User: The target is a DUF1643 domain-containing protein from an unclassified Microbacterium.

Target sequence: MPGLTKRGKYTRRLLAILANPSLDQYSRTARRVQAAGTLLGFPDITIANLFAEPSKSSRDIRLLGCDRHGWLKARDLISRELRSADAVLLGFGTIPVSGLAKAHLDDQKAWLRRQLELASHAYVWQVGNARHPSRWHQYLSDRHGRTSGGTFEERLVEQLRQVPISDALSA

Starting minibinder sequence: MLTKKERREAYPELIAKINEEHREIARESPDRDPAELFEEFKKYYRRKIREFREQNRRDDRRRRRR

This is the structural model for those sequences.
């Protein structure tokens, strides 16, 4: 039995794990995750974040991420949603933290990897290297150069990849 | 033969039909590897989009000839 894919039944729910809640870009981010879910055959999507405190920019996580609270709070939602998730997409991107916040981020990713293993998710979906959905349009444009009739969805379907969790969450 | 407006409206409907068929096939194939199904779906998706665009080019040529 291959350990590289989820065995058995058709899956219906996609859990997308992003960086932190975005007050400014939520609807665009949710639409892009929904598009990915639709293309992958998972009509139900849920978005969770590695860090639970909302922010208007990634700079806020540099300060707020020094406190363990936002990281630990995010764990409850992720754990709950993993129990019912049929597939997982990683889209937390590059989180611009250092020092204590970086240590917490590293702990969070290690914790996430263990949770995925416990929930029998040997693989995850991603665009690029867990690129955040807010950056998918630029990433897709860079790889296609001059577009010849390609829509966002047409480009996205070509760049969604399933990878082992060891590749996606390596230190 | 579709007008420019009708083509703009037909494309989202085409995408919805493609995605519905994907969901239906996946639901009817619960033992299939989801990644394998997605690769098959990508081939189907590409073909349908290409056919739609080729038909639009034929329609444009006929409209210009009048």
């Amino acid at each position: 039995m291959p350990g590289l894919t989820k065995r058995g039944k058709y899956t219906r729910r996609l859990l997308a794990i992003l960086a932190n809640p975005s007050l400014d870009q939520y609807s665009r981010t949710a639409r892009r995750v929904q598009a990915a879910g639709t293309l992958l055959g998972f009509p139900d999507i849920t978005i969770a974040n590695l860090f639970a405190e909302p922010s208007k920019s990634s700079r806020d996580i540099r300060l707020l991420g020094c406190d363990r609270h936002g990281w630990l709070k995010a764990r409850d939602l992720i754990s709950r949603e993993l129990r019912s998730a049929d597939a997982v997409l990683l889209g937390f991107g590059t989180i611009p933290v250092s020092g204590l916040a970086k240590a917490h981020l590293d702990d969070q990713k290690a914790w996430l990897r263990r949770q995925l293993e416990l929930a029998s998710h040997a693989y995850v979906w991603q665009v690029g290297n867990a690129r955040h959905p807010s950056r998918w349009h630029q990433y897709l444009s860079d790889r296609h150069g001059r577009t010849s009739g390609g829509t966002f969805e047409e480009r996205l379907v070509e760049q969604l990849r399933q990878v082992p969790i060891s590749d996606a969450l390596s230190a | 033969m579709l007008t420019k407006k009708e083509r703009r409206e037909a494309y989202p409907e085409l995408i919805a039909k493609i995605n519905e068929e994907h969901r239906e096939i996946a639901r009817e194939s619960p033992d299939r590897d989801p990644a394998e199904l997605f690769e098959e779906f990508k081939k189907y998706y590409r073909r349908k989009i290409r056919e739609f665009r080729e038909q639009n080019r034929r329609d444009d040529r006929r409209r210009r000839r009048r």

Every structure and effect discussed here comes from a model's prediction of the interface, not from measurement.

The first mutation is I15M, in the binder's first helix, where Ile15 has no steady contact with the target. What happens?

Advisor: The mutant is expected to bind about as well as the starting design, which remains the running best. Met15 finds no lasting partner either, so exchanging these hydrophobic side chains seems to matter little.

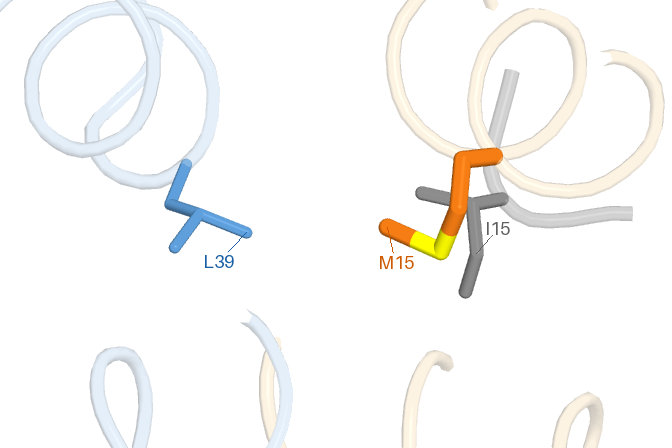
I15M near target Leu39, with the old side chain in gray, the new one in orange and the target residue in blue. These views use one predicted model apiece and draw its polar contacts as dashes; the text goes by what most predictions agree on, which may be fewer bonds.

User: What about R27A, P34D and Y45F together? The binder's Arg27 touches target Tyr10. In its second helix, Pro34 has no regular partner, and Tyr45 lies against target Leu39, Glu154 and Val157.

Advisor: This is expected to be a much stronger binder, and it becomes the running best. Ala27 gives up the old contact, Asp34 forms a salt bridge with target Arg12, and Phe45 keeps the tyrosine's neighbors. The binder's His22 also gains a hydrogen bond to the backbone of target Leu40, and its Phe41 reaches target Val157. The new charge pair and the less polar ring could both help, but their effects cannot be separated.

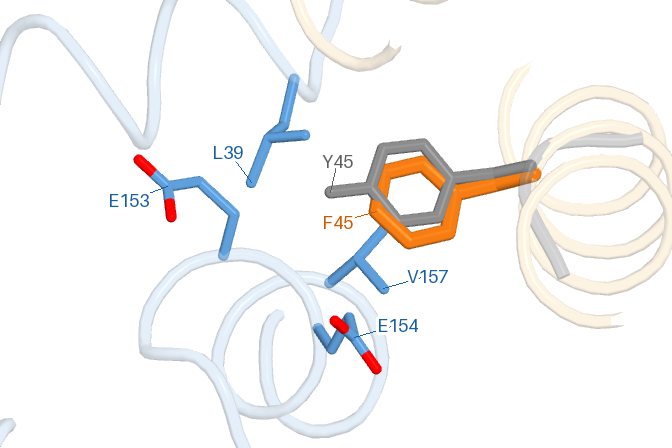
Y45F beside target Leu39, Glu153, Glu154 and Val157.

User: In the first helix, Arg23 rests against target Pro43. What does R23I do?

Advisor: It gives what is expected to be a stronger binder, so it is carried forward. Ile23 touches target Gly41 as well as Pro43. A branched hydrophobic side chain probably fits this uncharged stretch of loop better than a long, flexible, charged one.

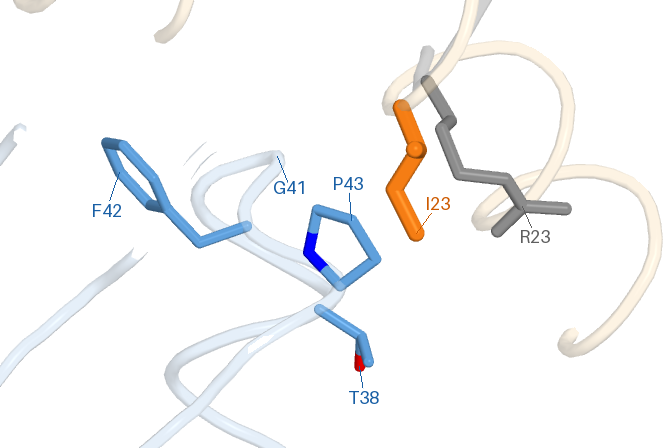
R23I with target Thr38, Gly41, Phe42 and Pro43.

User: Next are A26Y, D34I and I49N. The binder's Ala26 touches target Arg12, its Asp34 pairs with that same arginine, and its Ile49 leans on target Glu154.

Advisor: A much weaker binder is expected, and the running best stays. The mutant cannot be placed reliably on the target, so its contacts are unknown. Crowding by the tyrosine, loss of the charge pair and poorer packing by the asparagine are all possible causes.

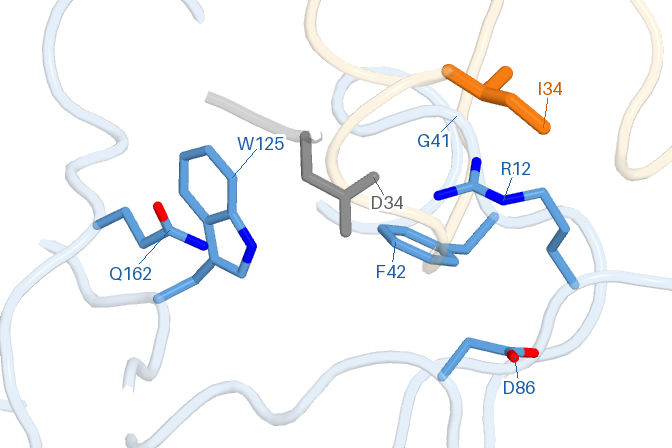
D34I, laid onto the earlier design's pose, with target Arg12, Gly41, Phe42, Asp86, Trp125 and Gln162.

User: Arg53, in the second helix, makes a salt bridge with target Glu154. How does R53H compare?

Advisor: Expected binding is about the same, and the mutation is not kept. His53 only grazes target Glu154, which suggests that this salt bridge contributes little.

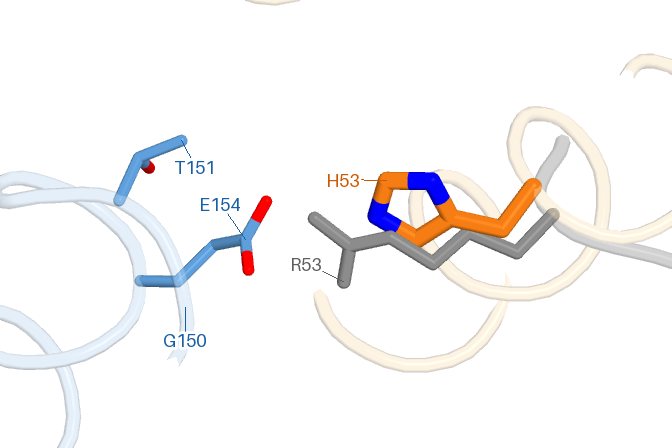
R53H near target Gly150, Thr151 and Glu154.

User: How about N19R, H22N and R53K? The binder's Asn19 touches target Thr38. Its His22 hydrogen-bonds to the backbone of target Leu39 and contacts Leu40 and Gly41, while its Arg53 still pairs with target Glu154.

Advisor: The combination is expected to be a stronger binder and takes over as the running best. Arg19 lies along target Ala35, Thr38 and Leu39 and hydrogen-bonds to Thr38. Asn22 keeps the backbone bond without the histidine's packing, and Lys53 keeps the salt bridge. Elsewhere in the binder, Ile15 reaches target Glu153, Ile23 adds target Phe42, and Phe41 trades target Leu39 and Val157 for Leu40. Arginine's longer reach along the target helix is a plausible contributor, though no mutant isolates it.

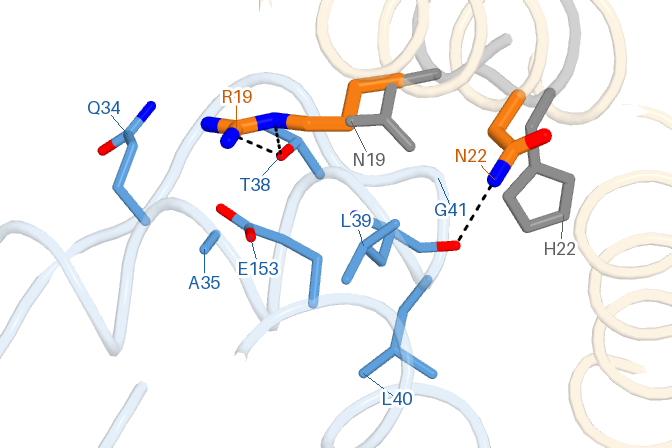
H22N and N19R with target Gln34, Ala35, Thr38, Leu39, Leu40 and Gly41.

User: Phe38, in the second helix, sits among target Leu40, Trp125, Val157 and Leu160. What comes of F38W?

Advisor: The mutant is expected to be a weaker binder, so Phe38 stays. Trp38 keeps those neighbors, adds target Leu39 and hydrogen-bonds to the backbone of target Leu160. However, the binder's Ile15, Ile23 and Phe41 lose the contacts they have just gained, with Phe41 returning to target Leu39. The larger ring may win its own contacts at the cost of the fit around it.

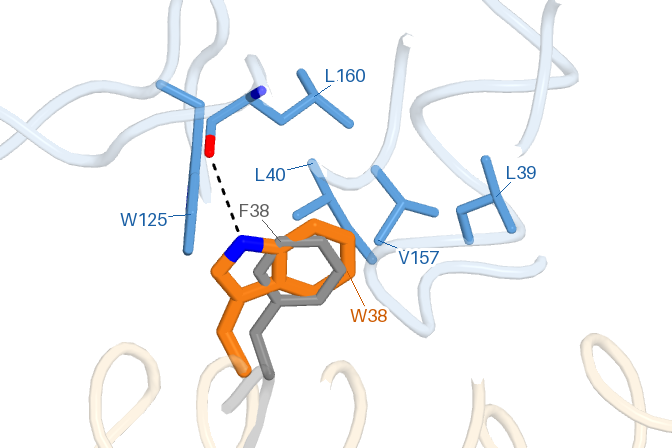
F38W among target Leu39, Leu40, Trp125, Val157 and Leu160.

User: Consider P30Y, F41W and K53R. Pro30, in the binder's loop, has no steady partner, Phe41 touches target Leu40, and Lys53 pairs with target Glu154.

Advisor: Together they are expected to make a much weaker binder, and none is kept. Tyr30 reaches target Leu4, Trp41 meets target Leu39 and Val157, and Arg53 preserves the salt bridge. Meanwhile, Ile23 loses target Phe42, and Phe45 loses target Leu39 and Glu153. Since earlier running bests carry Arg53, the bulkier ring or the altered loop seems the likelier cause.

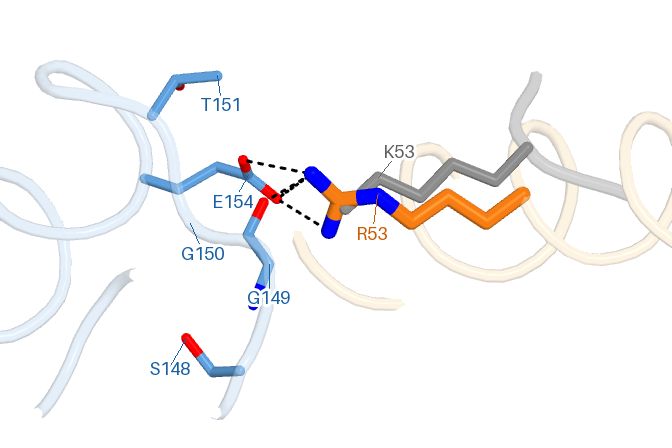
K53R near target Ser148, Gly149, Gly150, Thr151 and Glu154.

User: Tyr11, in the first helix, rests on target Thr151 and hydrogen-bonds to both it and Glu154. What about Y11Q?

Advisor: A weaker binder is expected, and the tyrosine is retained. Gln11 still bonds to target Glu154 but loses Thr151, and the binder's Phe45 parts from target Glu153. Tyrosine probably suits this spot because it offers a packing surface and a well-placed hydroxyl at once.

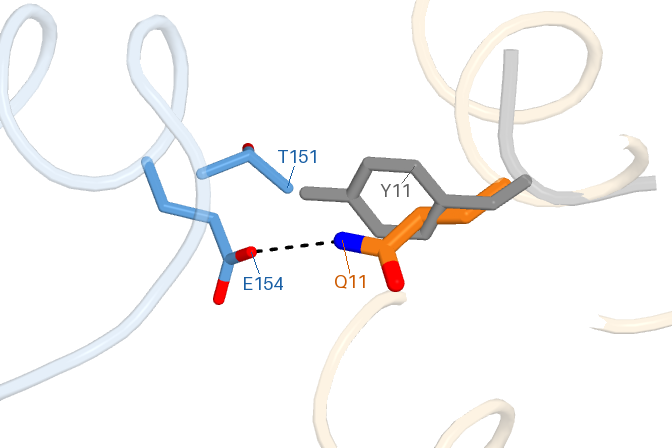
Y11Q with target Thr151 and Glu154.

User: Now take I15G, F38S and I49T. The binder's Ile15 touches target Glu153, its Phe38 fills the hydrophobic patch around target Trp125, and its Ile49 contacts target Glu154.

Advisor: This mutant is expected to be a far weaker binder and is set aside. No dependable arrangement of the complex emerges. All three mutations remove hydrophobic surface, and glycine can destabilize a helix, so the blame may be shared.

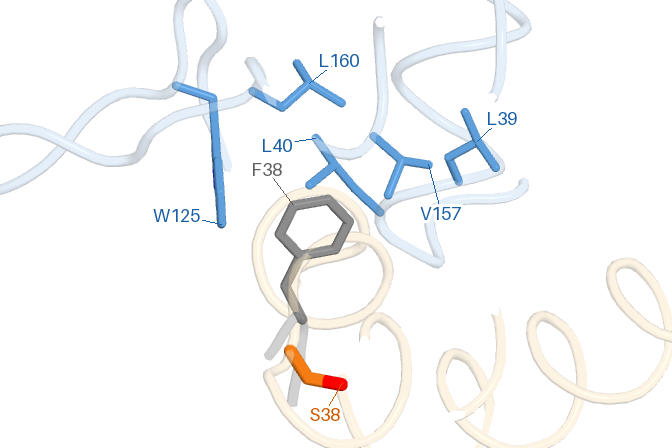
F38S, laid onto the earlier design's pose, with target Leu39, Leu40, Trp125, Val157 and Leu160.

User: And K53H, where the lysine pairs with target Glu154?

Advisor: It is expected to be neither a stronger nor a weaker binder, so Lys53 remains. His53 only brushes the glutamate, again suggesting that this salt bridge is dispensable.

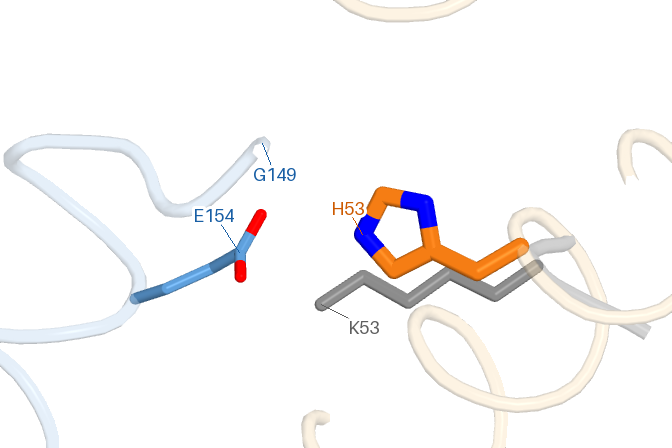
K53H near target Gly149 and Glu154.

User: What about R19K, F38H and K53R? Arg19 runs along target Ala35, Thr38 and Leu39, Phe38 contacts target Leu40, Trp125, Val157 and Leu160, and Lys53 pairs with target Glu154.

Advisor: Little change in binding is expected, and the running best holds. Lys19 loses target Ala35 and the hydrogen bond to Thr38, but forms a salt bridge with target Glu153. His38 loses target Leu160 but bonds to the backbone of Val157. Arg53 keeps the charge pair, and the binder's Lys42 reaches target Glu158. A smaller ring thus seems tolerable here, though gains and losses may be cancelling.

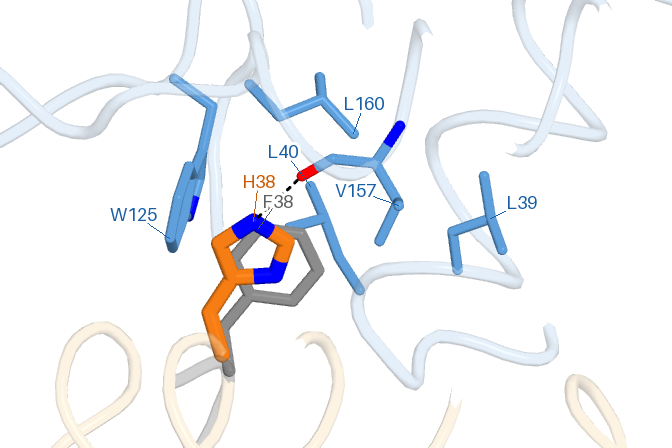
F38H among target Leu39, Leu40, Trp125, Val157 and Leu160.

User: R19Q, N22R and I23T all fall in the first helix. Arg19 hydrogen-bonds to target Thr38, Asn22 bonds to the backbone of target Leu39, and Ile23 covers target Thr38, Gly41, Phe42 and Pro43. What is the result?

Advisor: The expectation is a much weaker binder, so these are dropped. Gln19 touches target Thr38 and Leu39 without the hydrogen bond. Arg22 bonds to the backbone of target Leu40 instead, lying against it and Gly41, and Thr23 retains only target Pro43. Thinner coverage of this helix and loop may explain the loss.

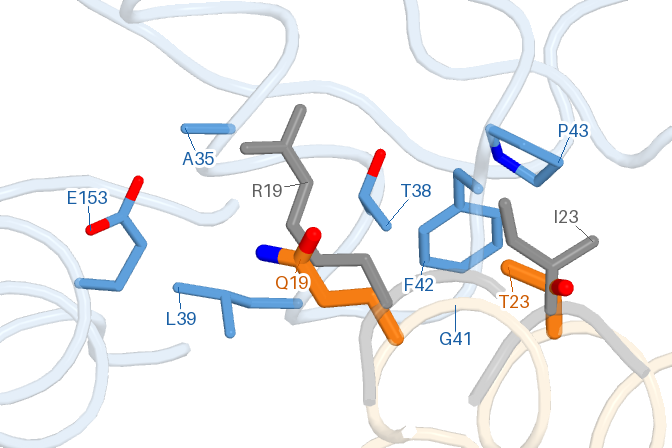
R19Q and I23T with target Ala35, Thr38, Leu39, Gly41, Phe42 and Pro43.

User: In the second helix, Asp34 pairs with target Arg12, Phe41 touches target Leu40, and Arg46 pairs with target Glu158. How do D34L, F41Y and R46Y fare?

Advisor: They are expected to give a much weaker binder and are not adopted. Leu34 meets target Arg12 and Phe42, Tyr41 hardly reaches target Leu39, and Tyr46 lies against target Val157. Target Arg12 now hydrogen-bonds to the binder's backbone at Ala26, Ser29 and Pro30. That apparently fails to offset the lost salt bridges and the reduced packing of the binder's Phe38 and Phe45.

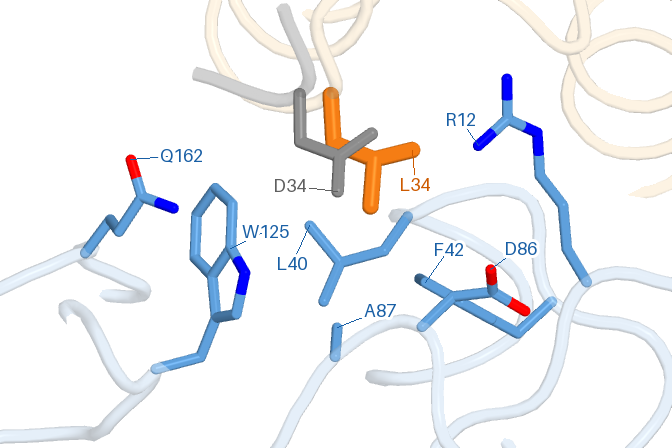
D34L with target Arg12, Leu40, Phe42, Asp86, Ala87, Trp125 and Gln162.

User: Glu28, in the first helix, has no lasting target contact. Does E28Q matter?

Advisor: Predicted binding is essentially unchanged, as is the running best. Gln28 also stays free of the target, which is probably why removing the charge has so little effect.

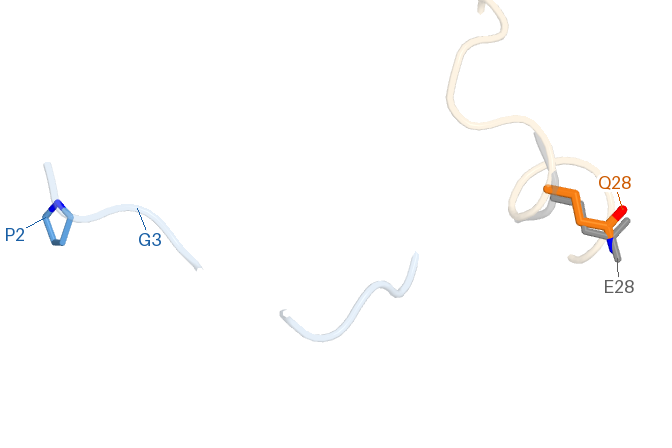
E28Q with target Pro2 and Gly3.

User: What about I15M, I49M and R65A? The binder's isoleucines touch target Glu153 and Glu154, respectively, while its Arg65 has no steady partner.

Advisor: This is expected to be a binder of similar strength, and it is not carried forward. Each methionine keeps the isoleucine's partner, and Ala65 stays unengaged. The binder's Ile23 loses target Gly41 and Phe42, while its Arg19 gains target Pro43 and its Phe41 gains target Gly41. Methionine appears to be an adequate hydrophobic substitute at both positions.

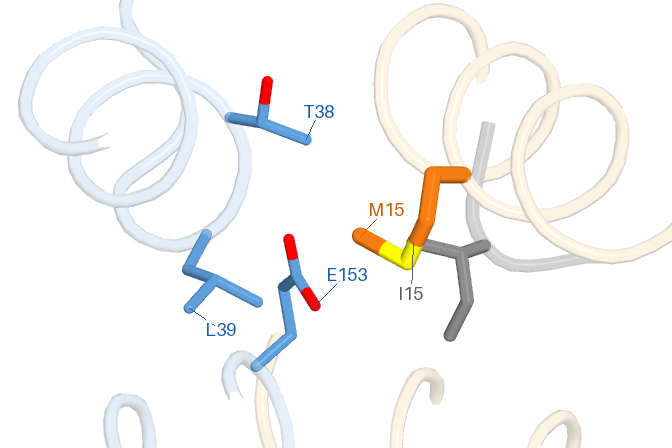
I15M near target Thr38, Leu39 and Glu153.

User: Lys17, in the first helix, makes no regular contact with the target. What does K17R do?

Advisor: The mutant is expected to be a weaker binder, so Lys17 stays. Arg17 does not engage the target either. The binder's Ile23 loses target Phe42, and its Phe41 moves from target Leu40 to Leu39 and Val157, but the contacts do not explain why this mutation matters.

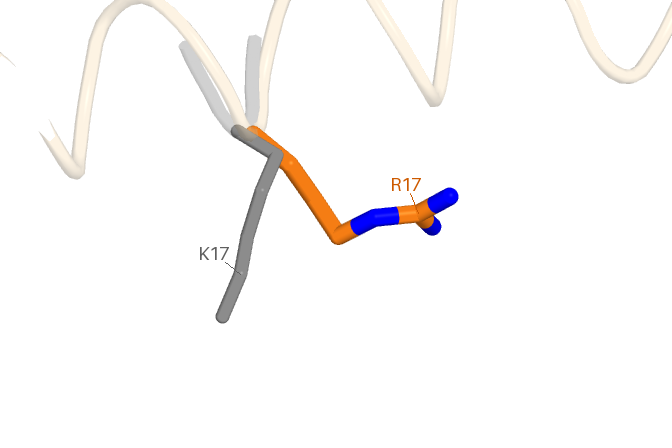
K17R, with no target residue close enough to be drawn.

User: How about Y11R, A26V and A35G? Tyr11 bonds to target Thr151 and Glu154, Ala26 touches target Arg12 and Gly41, and the binder's Ala35 just skims target Trp125 and Gln162.

Advisor: A much weaker binder is expected, leaving the running best in place. The binder shifts on the target. Arg11 has no steady partner, Val26 keeps only target Arg12, and the backbone of Gly35 bonds to target Gln162. The salt bridge from Asp34 to target Arg12 disappears. Losing the tyrosine, which is costly on its own, probably contributes, and the bulkier valine may too.

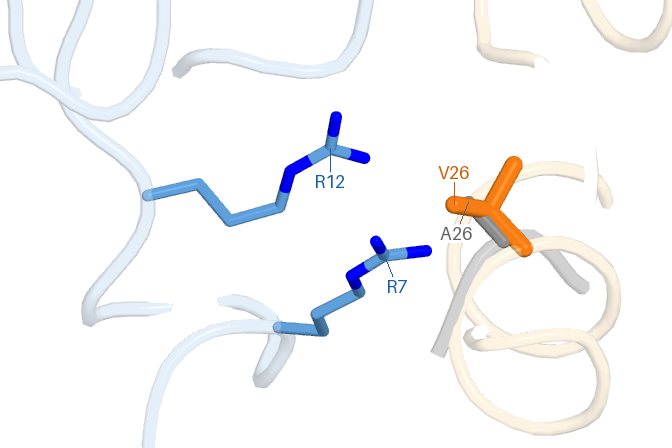
A26V, with the old binder laid onto the new pose, near target Arg7 and Arg12.

User: Which design is best overall, and what does this target want from a binder?

Advisor: The best carries N19R, H22N, R23I, R27A, P34D, Y45F and R53K. It is expected to be a much stronger binder than the starting design, and its interface is predicted with confidence.

Final sequence: MLTKKERREAYPELIAKIREENIEIAAESPDRDDAELFEEFKKYFRRKIREFKEQNRRDDRRRRRR

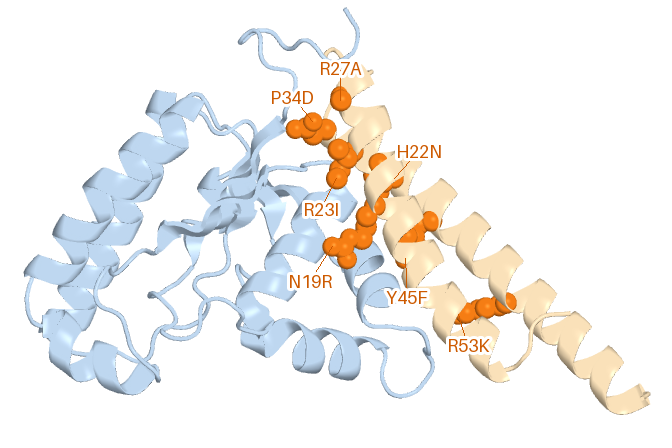
The whole final complex, with the target in pale blue, the binder in pale orange and the side chains that differ from the start as orange spheres.

The predictions favor a hydrophobic center with polar contacts around it. In the binder's second helix, Phe38 fills the patch formed by target Leu40, Trp125, Val157 and Leu160, supported by the binder's Phe41 and Phe45. An acid at binder position 34 faces target Arg12, and a base at 46 faces target Glu158, though neither is tested alone.

In the first helix, single mutations support tyrosine at 11, for target Thr151 and Glu154, and isoleucine at 23, for the target loop from Gly41 to Pro43. Combined mutations suggest a long basic side chain at 19, a compact hydrogen-bond donor at 22 and a small residue at 26. Binder positions 15 and 49 accept isoleucine or methionine, and the salt bridge at 53 appears optional.

The predictions argue against tryptophan at binder position 38, arginine at 17, and combinations that strip hydrophobic surface, enlarge the ring at 41 or break the charge pair with target Arg12.